Scientist: The target is a PadR family transcriptional regulator from Alphaproteobacteria.

Target sequence: MTRTRVPSPQTKKILSALLDEGDRGDYGYELIRRLGIKSGTLYPILMRLADQGFMEAEWRDPSPPGRPPRQVYRLTARGVELARQNPPELGRNVRASTGPATA

Starting minibinder: MSELARMVQEIFPSKEDQMGYLILASVLEYAARLGRIPDKEELENVYTEKDIRFLIRVFKRALKRETDPSRRRMIREQIRFAEEVLRKLRQ

All structures and outcomes here are computed, not measured, with each effect judged by comparing predicted interfaces.

In the first step, what happens with Q18S and I23Q, both in the binder's second helix?

Colleague: The pair is predicted to be severely damaging, so we keep the starting design. Binder Gln18 only grazes target Trp59 and Gln71, while Ile23 rests against target Ser39 and Tyr43. The variant cannot be placed reliably on the target, and this step cannot separate the two replacements.

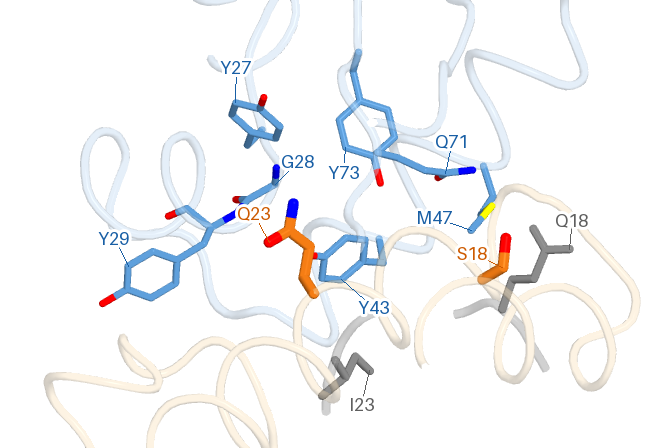
Q18S and I23Q laid onto the earlier design's pose near target Tyr29, Tyr43, Met47 and Gln71, with old side chains gray, new ones orange and target residues blue. Throughout, dashed lines are the polar contacts of just the one model drawn; the discussion ignores those that don't recur across predictions.

Scientist: What about Q9E in the first helix, with A32V in the second?

Colleague: They are predicted to be tolerated, with no real gain, and are not carried forward. Binder Glu9 lies against target Trp59 and hydrogen-bonds to it, just as the similarly shaped glutamine does. Binder Val32 makes fuller contact with target Arg67 than alanine, without evident benefit.

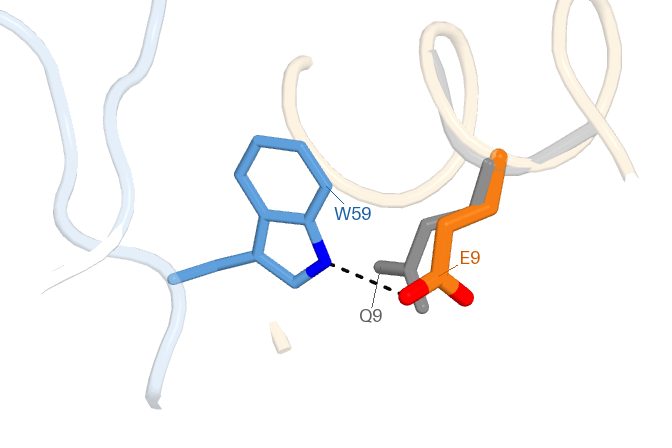
Q9E beside target Trp59.

Scientist: And M19F, in the second helix?

Colleague: Predicted affinity is lower, so methionine stays. Both side chains touch target Tyr43, Pro44 and Met47, so the contacts don't explain the drop. A flexible chain may fit this hydrophobic patch better than a rigid ring.

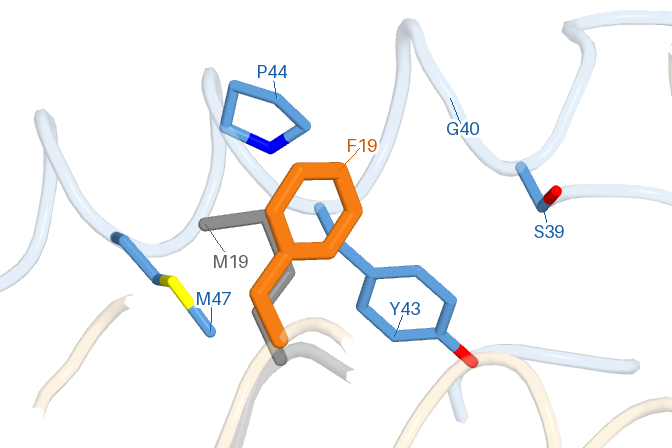
M19F with target Tyr43, Pro44 and Met47.

Scientist: How does Y47H fare, in the loop after the third helix?

Colleague: It is predicted to be advantageous and becomes the best design so far. Binder Tyr47 simply leans on target Ser39, whereas histidine hydrogen-bonds to it. Giving that serine a polar partner plausibly outweighs the contact that binder Met19 loses with target Tyr43.

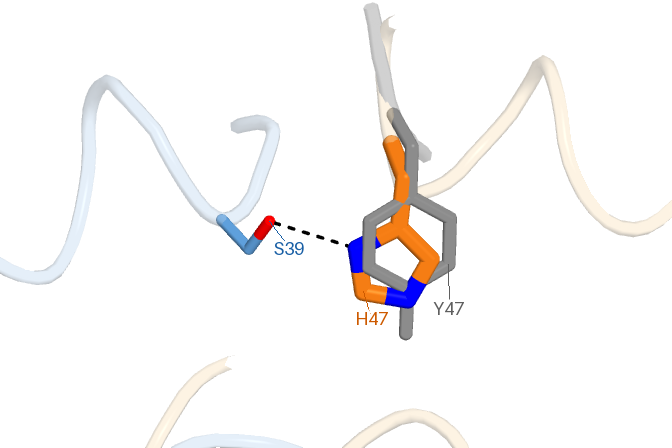
Y47H beside target Ser39.

Scientist: With His47 in place, what does D51E do in the binder's fourth helix?

Colleague: That variant is predicted to bind worse, and we retain aspartate. Glutamate preserves the hydrogen bonds to target Ser39 and the Gly40 backbone and adds packing against Gly40, while binder Thr48 reaches target Lys38. Despite the extra contact, the longer chain may make those bonds at a greater cost in strain or flexibility.

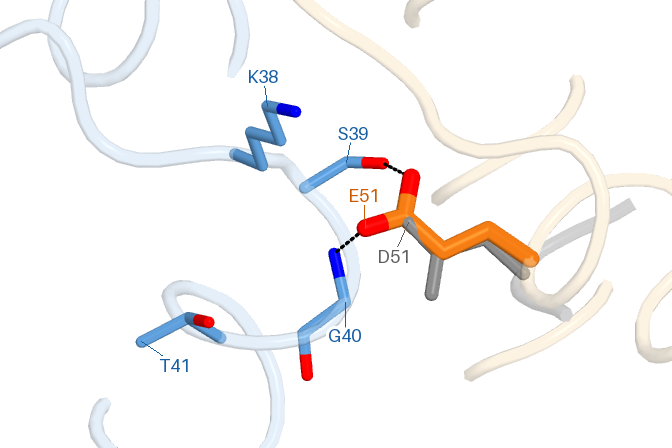
D51E with target Lys38, Ser39, Gly40 and Thr41.

Scientist: Suppose A5M in the first helix is combined with L22K in the second.

Colleague: Predicted affinity is far lower, and both are discarded. Binder Met5 extends alanine's contact with target Trp59 to Arg60, Asp61 and Pro69. Binder Leu22 sits against target Tyr43 and Gln71; lysine keeps the former contact and hydrogen-bonds to the latter. Burying a charge there could be costly, though either replacement might contribute.

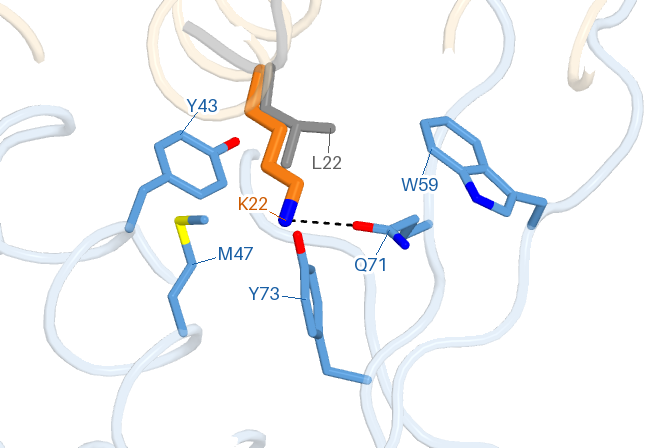
L22K among target Tyr43, Met47, Trp59, Gln71 and Tyr73.

Scientist: What comes of L28F, in the second helix?

Colleague: It is predicted to be damaging, so leucine remains. Binder Leu28 touches Pro68 in a target loop, and phenylalanine touches both Pro68 and Arg67. The contacts offer no clear reason for the loss.

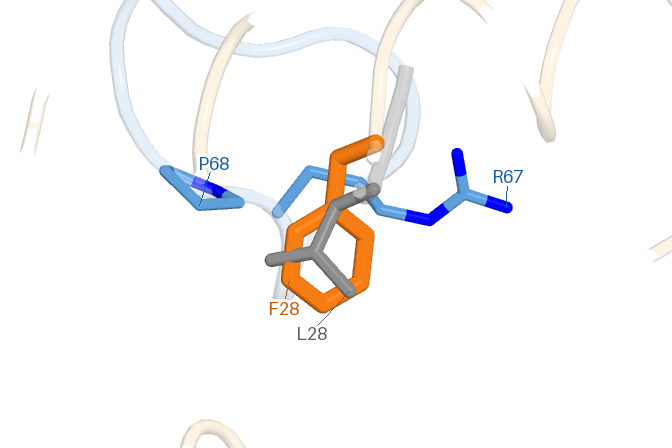
L28F beside target Arg67 and Pro68.

Scientist: And I23Q on its own?

Colleague: It is predicted to bind much worse and is rejected. Binder Ile23 nestles against target Ser39 and Tyr43, but glutamine leaves the complex without a dependable arrangement. A branched hydrophobic side chain seems important here, and this replacement could be enough to explain the first step.

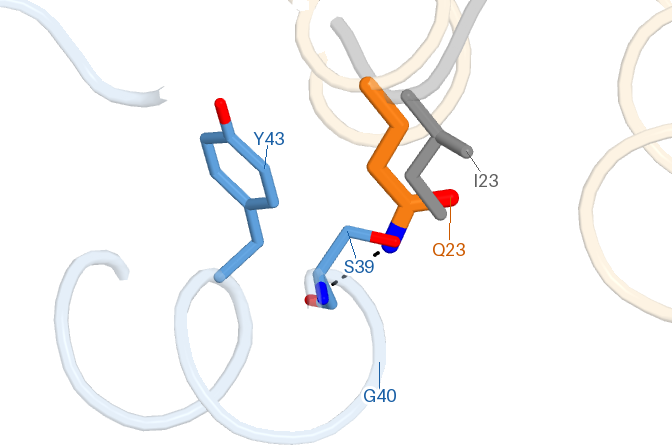
I23Q with target Ser39, Gly40 and Tyr43.

Scientist: How about Q18I with E29W, both in the second helix?

Colleague: Together they are predicted to be highly damaging, and neither is kept. Binder Gln18 only brushes the target, but Glu29 lies against target Tyr29 and forms salt bridges with Arg67 and Arg70. The variant has no trustworthy placement. Trading that charge for a bulky ring is a plausible cause, though Q18I may share responsibility.

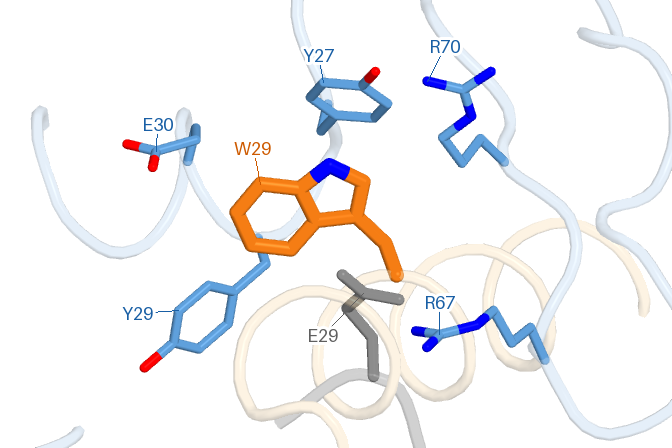
E29W near target Tyr29, Glu30, Arg67 and Arg70.

Scientist: What is the effect of V8A, in the first helix?

Colleague: Predicted affinity is much lower, so valine stays. Binder Val8 spans target Trp59 and Pro69, while alanine reaches only Trp59. Binder Leu4 also loses target Pro62. Valine's branches probably fill the space between the rings and help seat the helix.

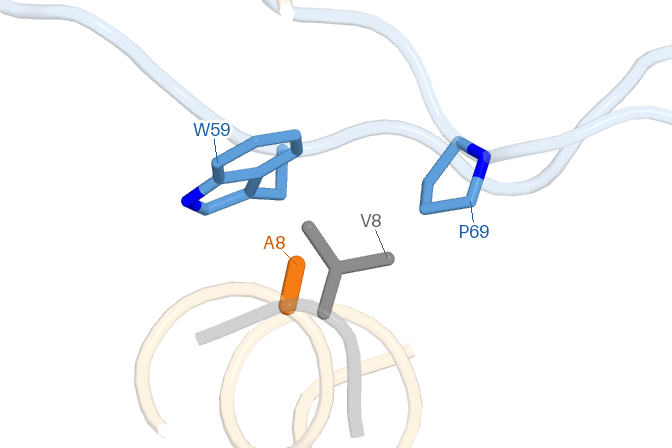
V8A with target Trp59 and Pro69.

Scientist: And Q9L together with I23M?

Colleague: This pair is predicted to bind far worse and is set aside. Binder Leu9 touches target Trp59, as glutamine does. Binder Met23 keeps target Tyr43 but loses Ser39, while Met19 regains Tyr43. Given the I23Q result, I suspect position 23, but neither replacement is tested alone.

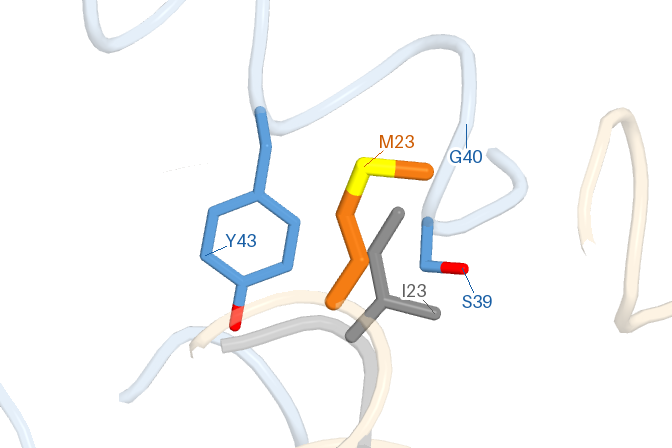
I23M with target Ser39, Gly40 and Tyr43.

Scientist: What does S26D do, in the middle of the second helix?

Colleague: Predicted affinity is higher, making this the best design so far. Binder Ser26 touches target Tyr29; aspartate keeps that contact and also meets target Tyr43, with a hydrogen bond. A carboxylate is a good acceptor for a tyrosine hydroxyl, which likely explains the gain. Binder Gln9, Met19 and Ala32 also gain interactions, although Glu29 loses its salt bridge with target Arg70.

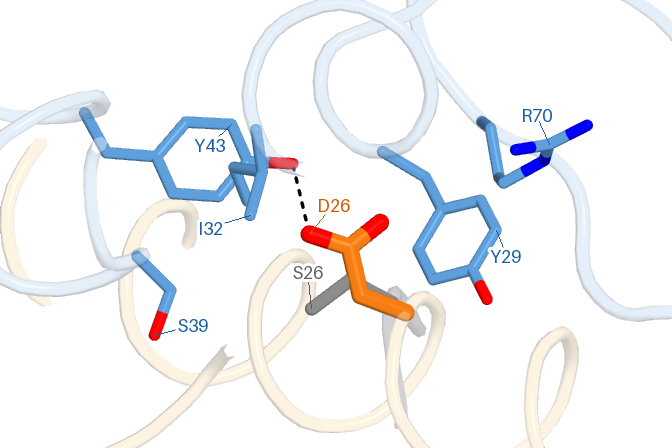
S26D among target Tyr29, Ile32, Ser39, Tyr43 and Arg70.

Scientist: Now that Asp26 is included, how does L22K fare alone?

Colleague: It is predicted to be damaging, and we keep leucine. Binder Leu22 fits against target Tyr43, Trp59 and Gln71. Lysine hydrogen-bonds to Gln71 but gives up Trp59; binder Gln9 loses that tryptophan too, and Ile23 loses target Ser39. The new bond apparently cannot pay for a charge in this aromatic pocket and the packing lost around it.

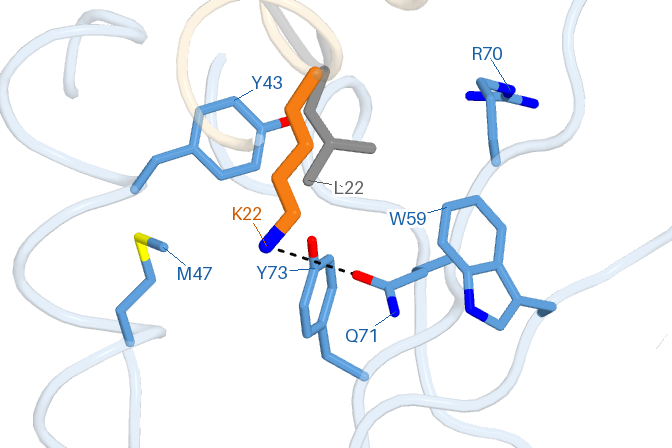
L22K with target Tyr43, Trp59, Arg70, Gln71 and Tyr73.

Scientist: What about L28Y?

Colleague: It is predicted to be tolerated but no improvement, so leucine stays. Either binder side chain touches target Pro68. An aromatic ring can therefore fit, and the contacts don't explain why phenylalanine fares worse in the earlier design.

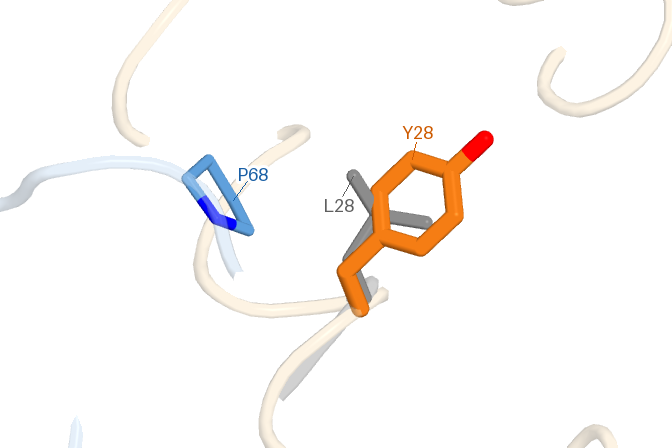
L28Y beside target Pro68.

Scientist: And H47N, back in the binder's loop?

Colleague: Predicted affinity is far lower, and histidine is retained. Asparagine still hydrogen-bonds to target Ser39. Elsewhere, binder Gln9 loses its hydrogen bond to target Trp59 and Tyr21 gains contact with target Pro68, which hardly explains so large a drop. Since tyrosine also supports a predicted complex, a ring may matter here along with the bond.

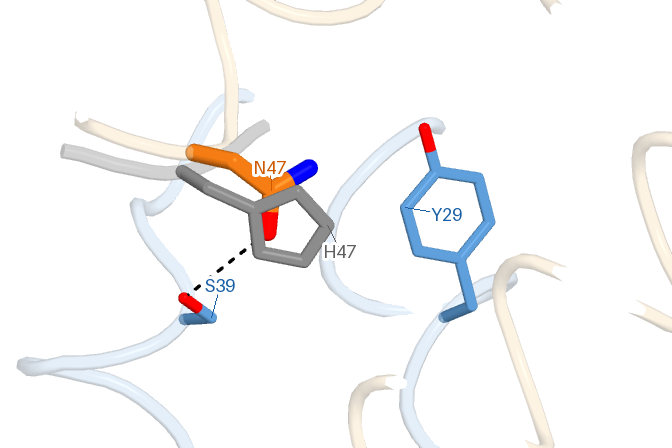
H47N with target Tyr29 and Ser39.

Scientist: How do Q9I and Y30F do, in the first and second helices?

Colleague: They are predicted to be advantageous, and both enter the best design so far. Binder Ile9 stays against target Trp59 without glutamine's hydrogen bond. Binder Phe30 touches target Tyr29 as tyrosine does, and Tyr21 gains target Pro68. More hydrophobic surfaces may suit these aromatic partners, but neither replacement can take the credit alone.

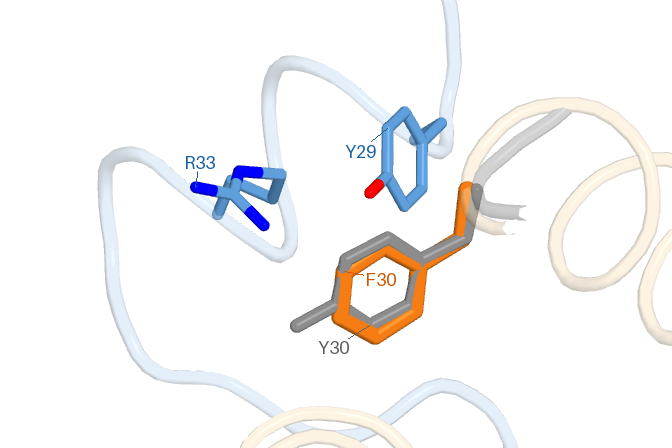
Y30F with target Tyr29 and Arg33.

Scientist: From that design, what happens with E44S in the third helix?

Colleague: Predicted affinity is essentially unchanged, and the replacement is not adopted. Binder residue 44 hydrogen-bonds to target Lys38 through its backbone, which serine does equally well. That probably explains why the side chain matters little.

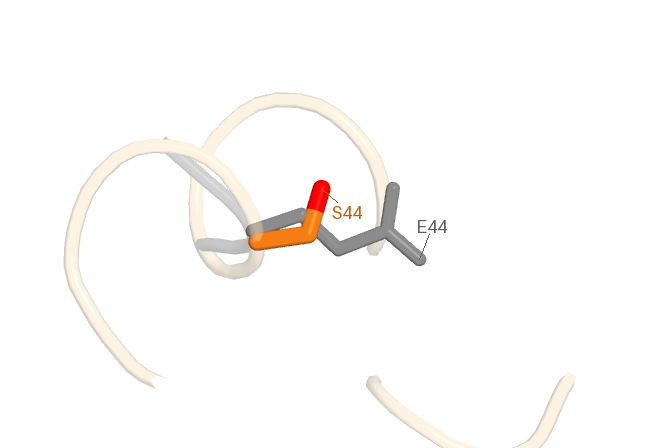
E44S, with no target residue close enough to be drawn.

Scientist: And A25N, in the second helix?

Colleague: It is predicted to bind worse, so alanine stays. Binder Ala25 tucks against target Pro68 and Arg70. Asparagine keeps Pro68 and hydrogen-bonds to the Pro69 backbone, but both it and binder Glu29 lose packing against target Arg70. The space seems better suited to a small side chain.

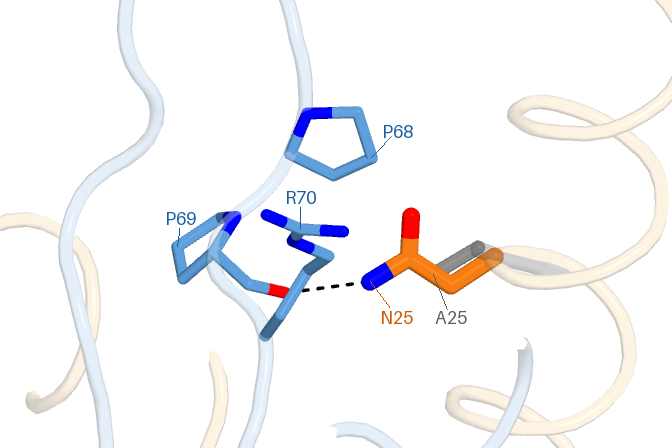
A25N with target Pro68, Pro69 and Arg70.

Scientist: What about L22I with E29S?

Colleague: The combination is predicted to be damaging and is dropped. Binder Ile22 keeps leucine's partners, target Tyr43, Trp59 and Gln71. Binder Ser29 gives up glutamate's contact with target Tyr29 and its salt bridges with Arg67 and Arg70. Binder Asp26 picks up Arg70 but loses packing against Tyr43, and binder Arg33 loses its bridge to target Glu30. Disrupting this charged network is the likelier cause, though the replacements aren't separated.

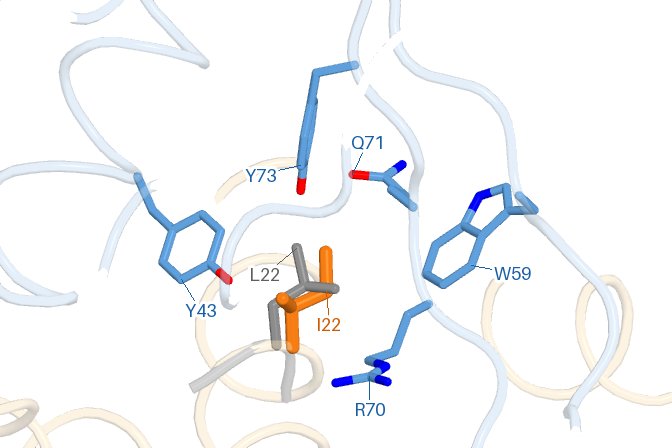
L22I among target Tyr43, Trp59, Arg70, Gln71 and Tyr73.

Scientist: Which design is best overall?

Colleague: The one carrying Q9I, S26D, Y30F and Y47H. It is predicted to bind far better than the starting design, with a confidently modelled interface.

Its sequence: MSELARMVIEIFPSKEDQMGYLILADVLEFAARLGRIPDKEELENVHTEKDIRFLIRVFKRALKRETDPSRRRMIREQIRFAEEVLRKLRQ

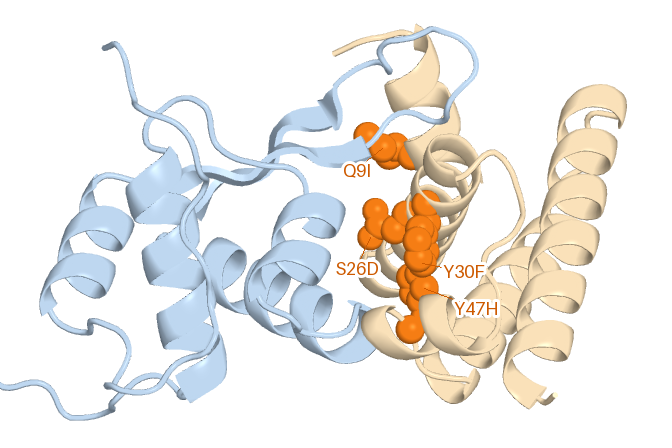
The whole final complex, with the target pale blue, the binder pale orange and side chains that differ from the start as orange spheres.

Scientist: So what does this target want from a binder?

Colleague: The predictions favor close hydrophobic packing around target Trp59, Pro69 and Tyr43. On the binder, that means valine at 8, flexible methionine at 19, leucine at 22, isoleucine at 23 and a small alanine at 25. Binder Ile9 and Phe30 are favored as a pair, while positions 28 and 44 allow some variation.

They also favor precisely placed polar groups. Binder Asp26 bonds to target Tyr43, binder His47 to target Ser39, and binder Asp51 to target Ser39 and the Gly40 backbone. An acidic binder residue at 29 appears to suit target Arg67 and Arg70, though it is only replaced alongside other changes.

The predictions argue against shrinking binder position 8, putting phenylalanine at 19 or 28, introducing lysine at 22 or glutamine at 23, enlarging 25, using asparagine at 47 and lengthening the acid at 51. An added contact or hydrogen bond does not by itself raise predicted affinity; the side chain also seems to need the right shape and polarity for its site.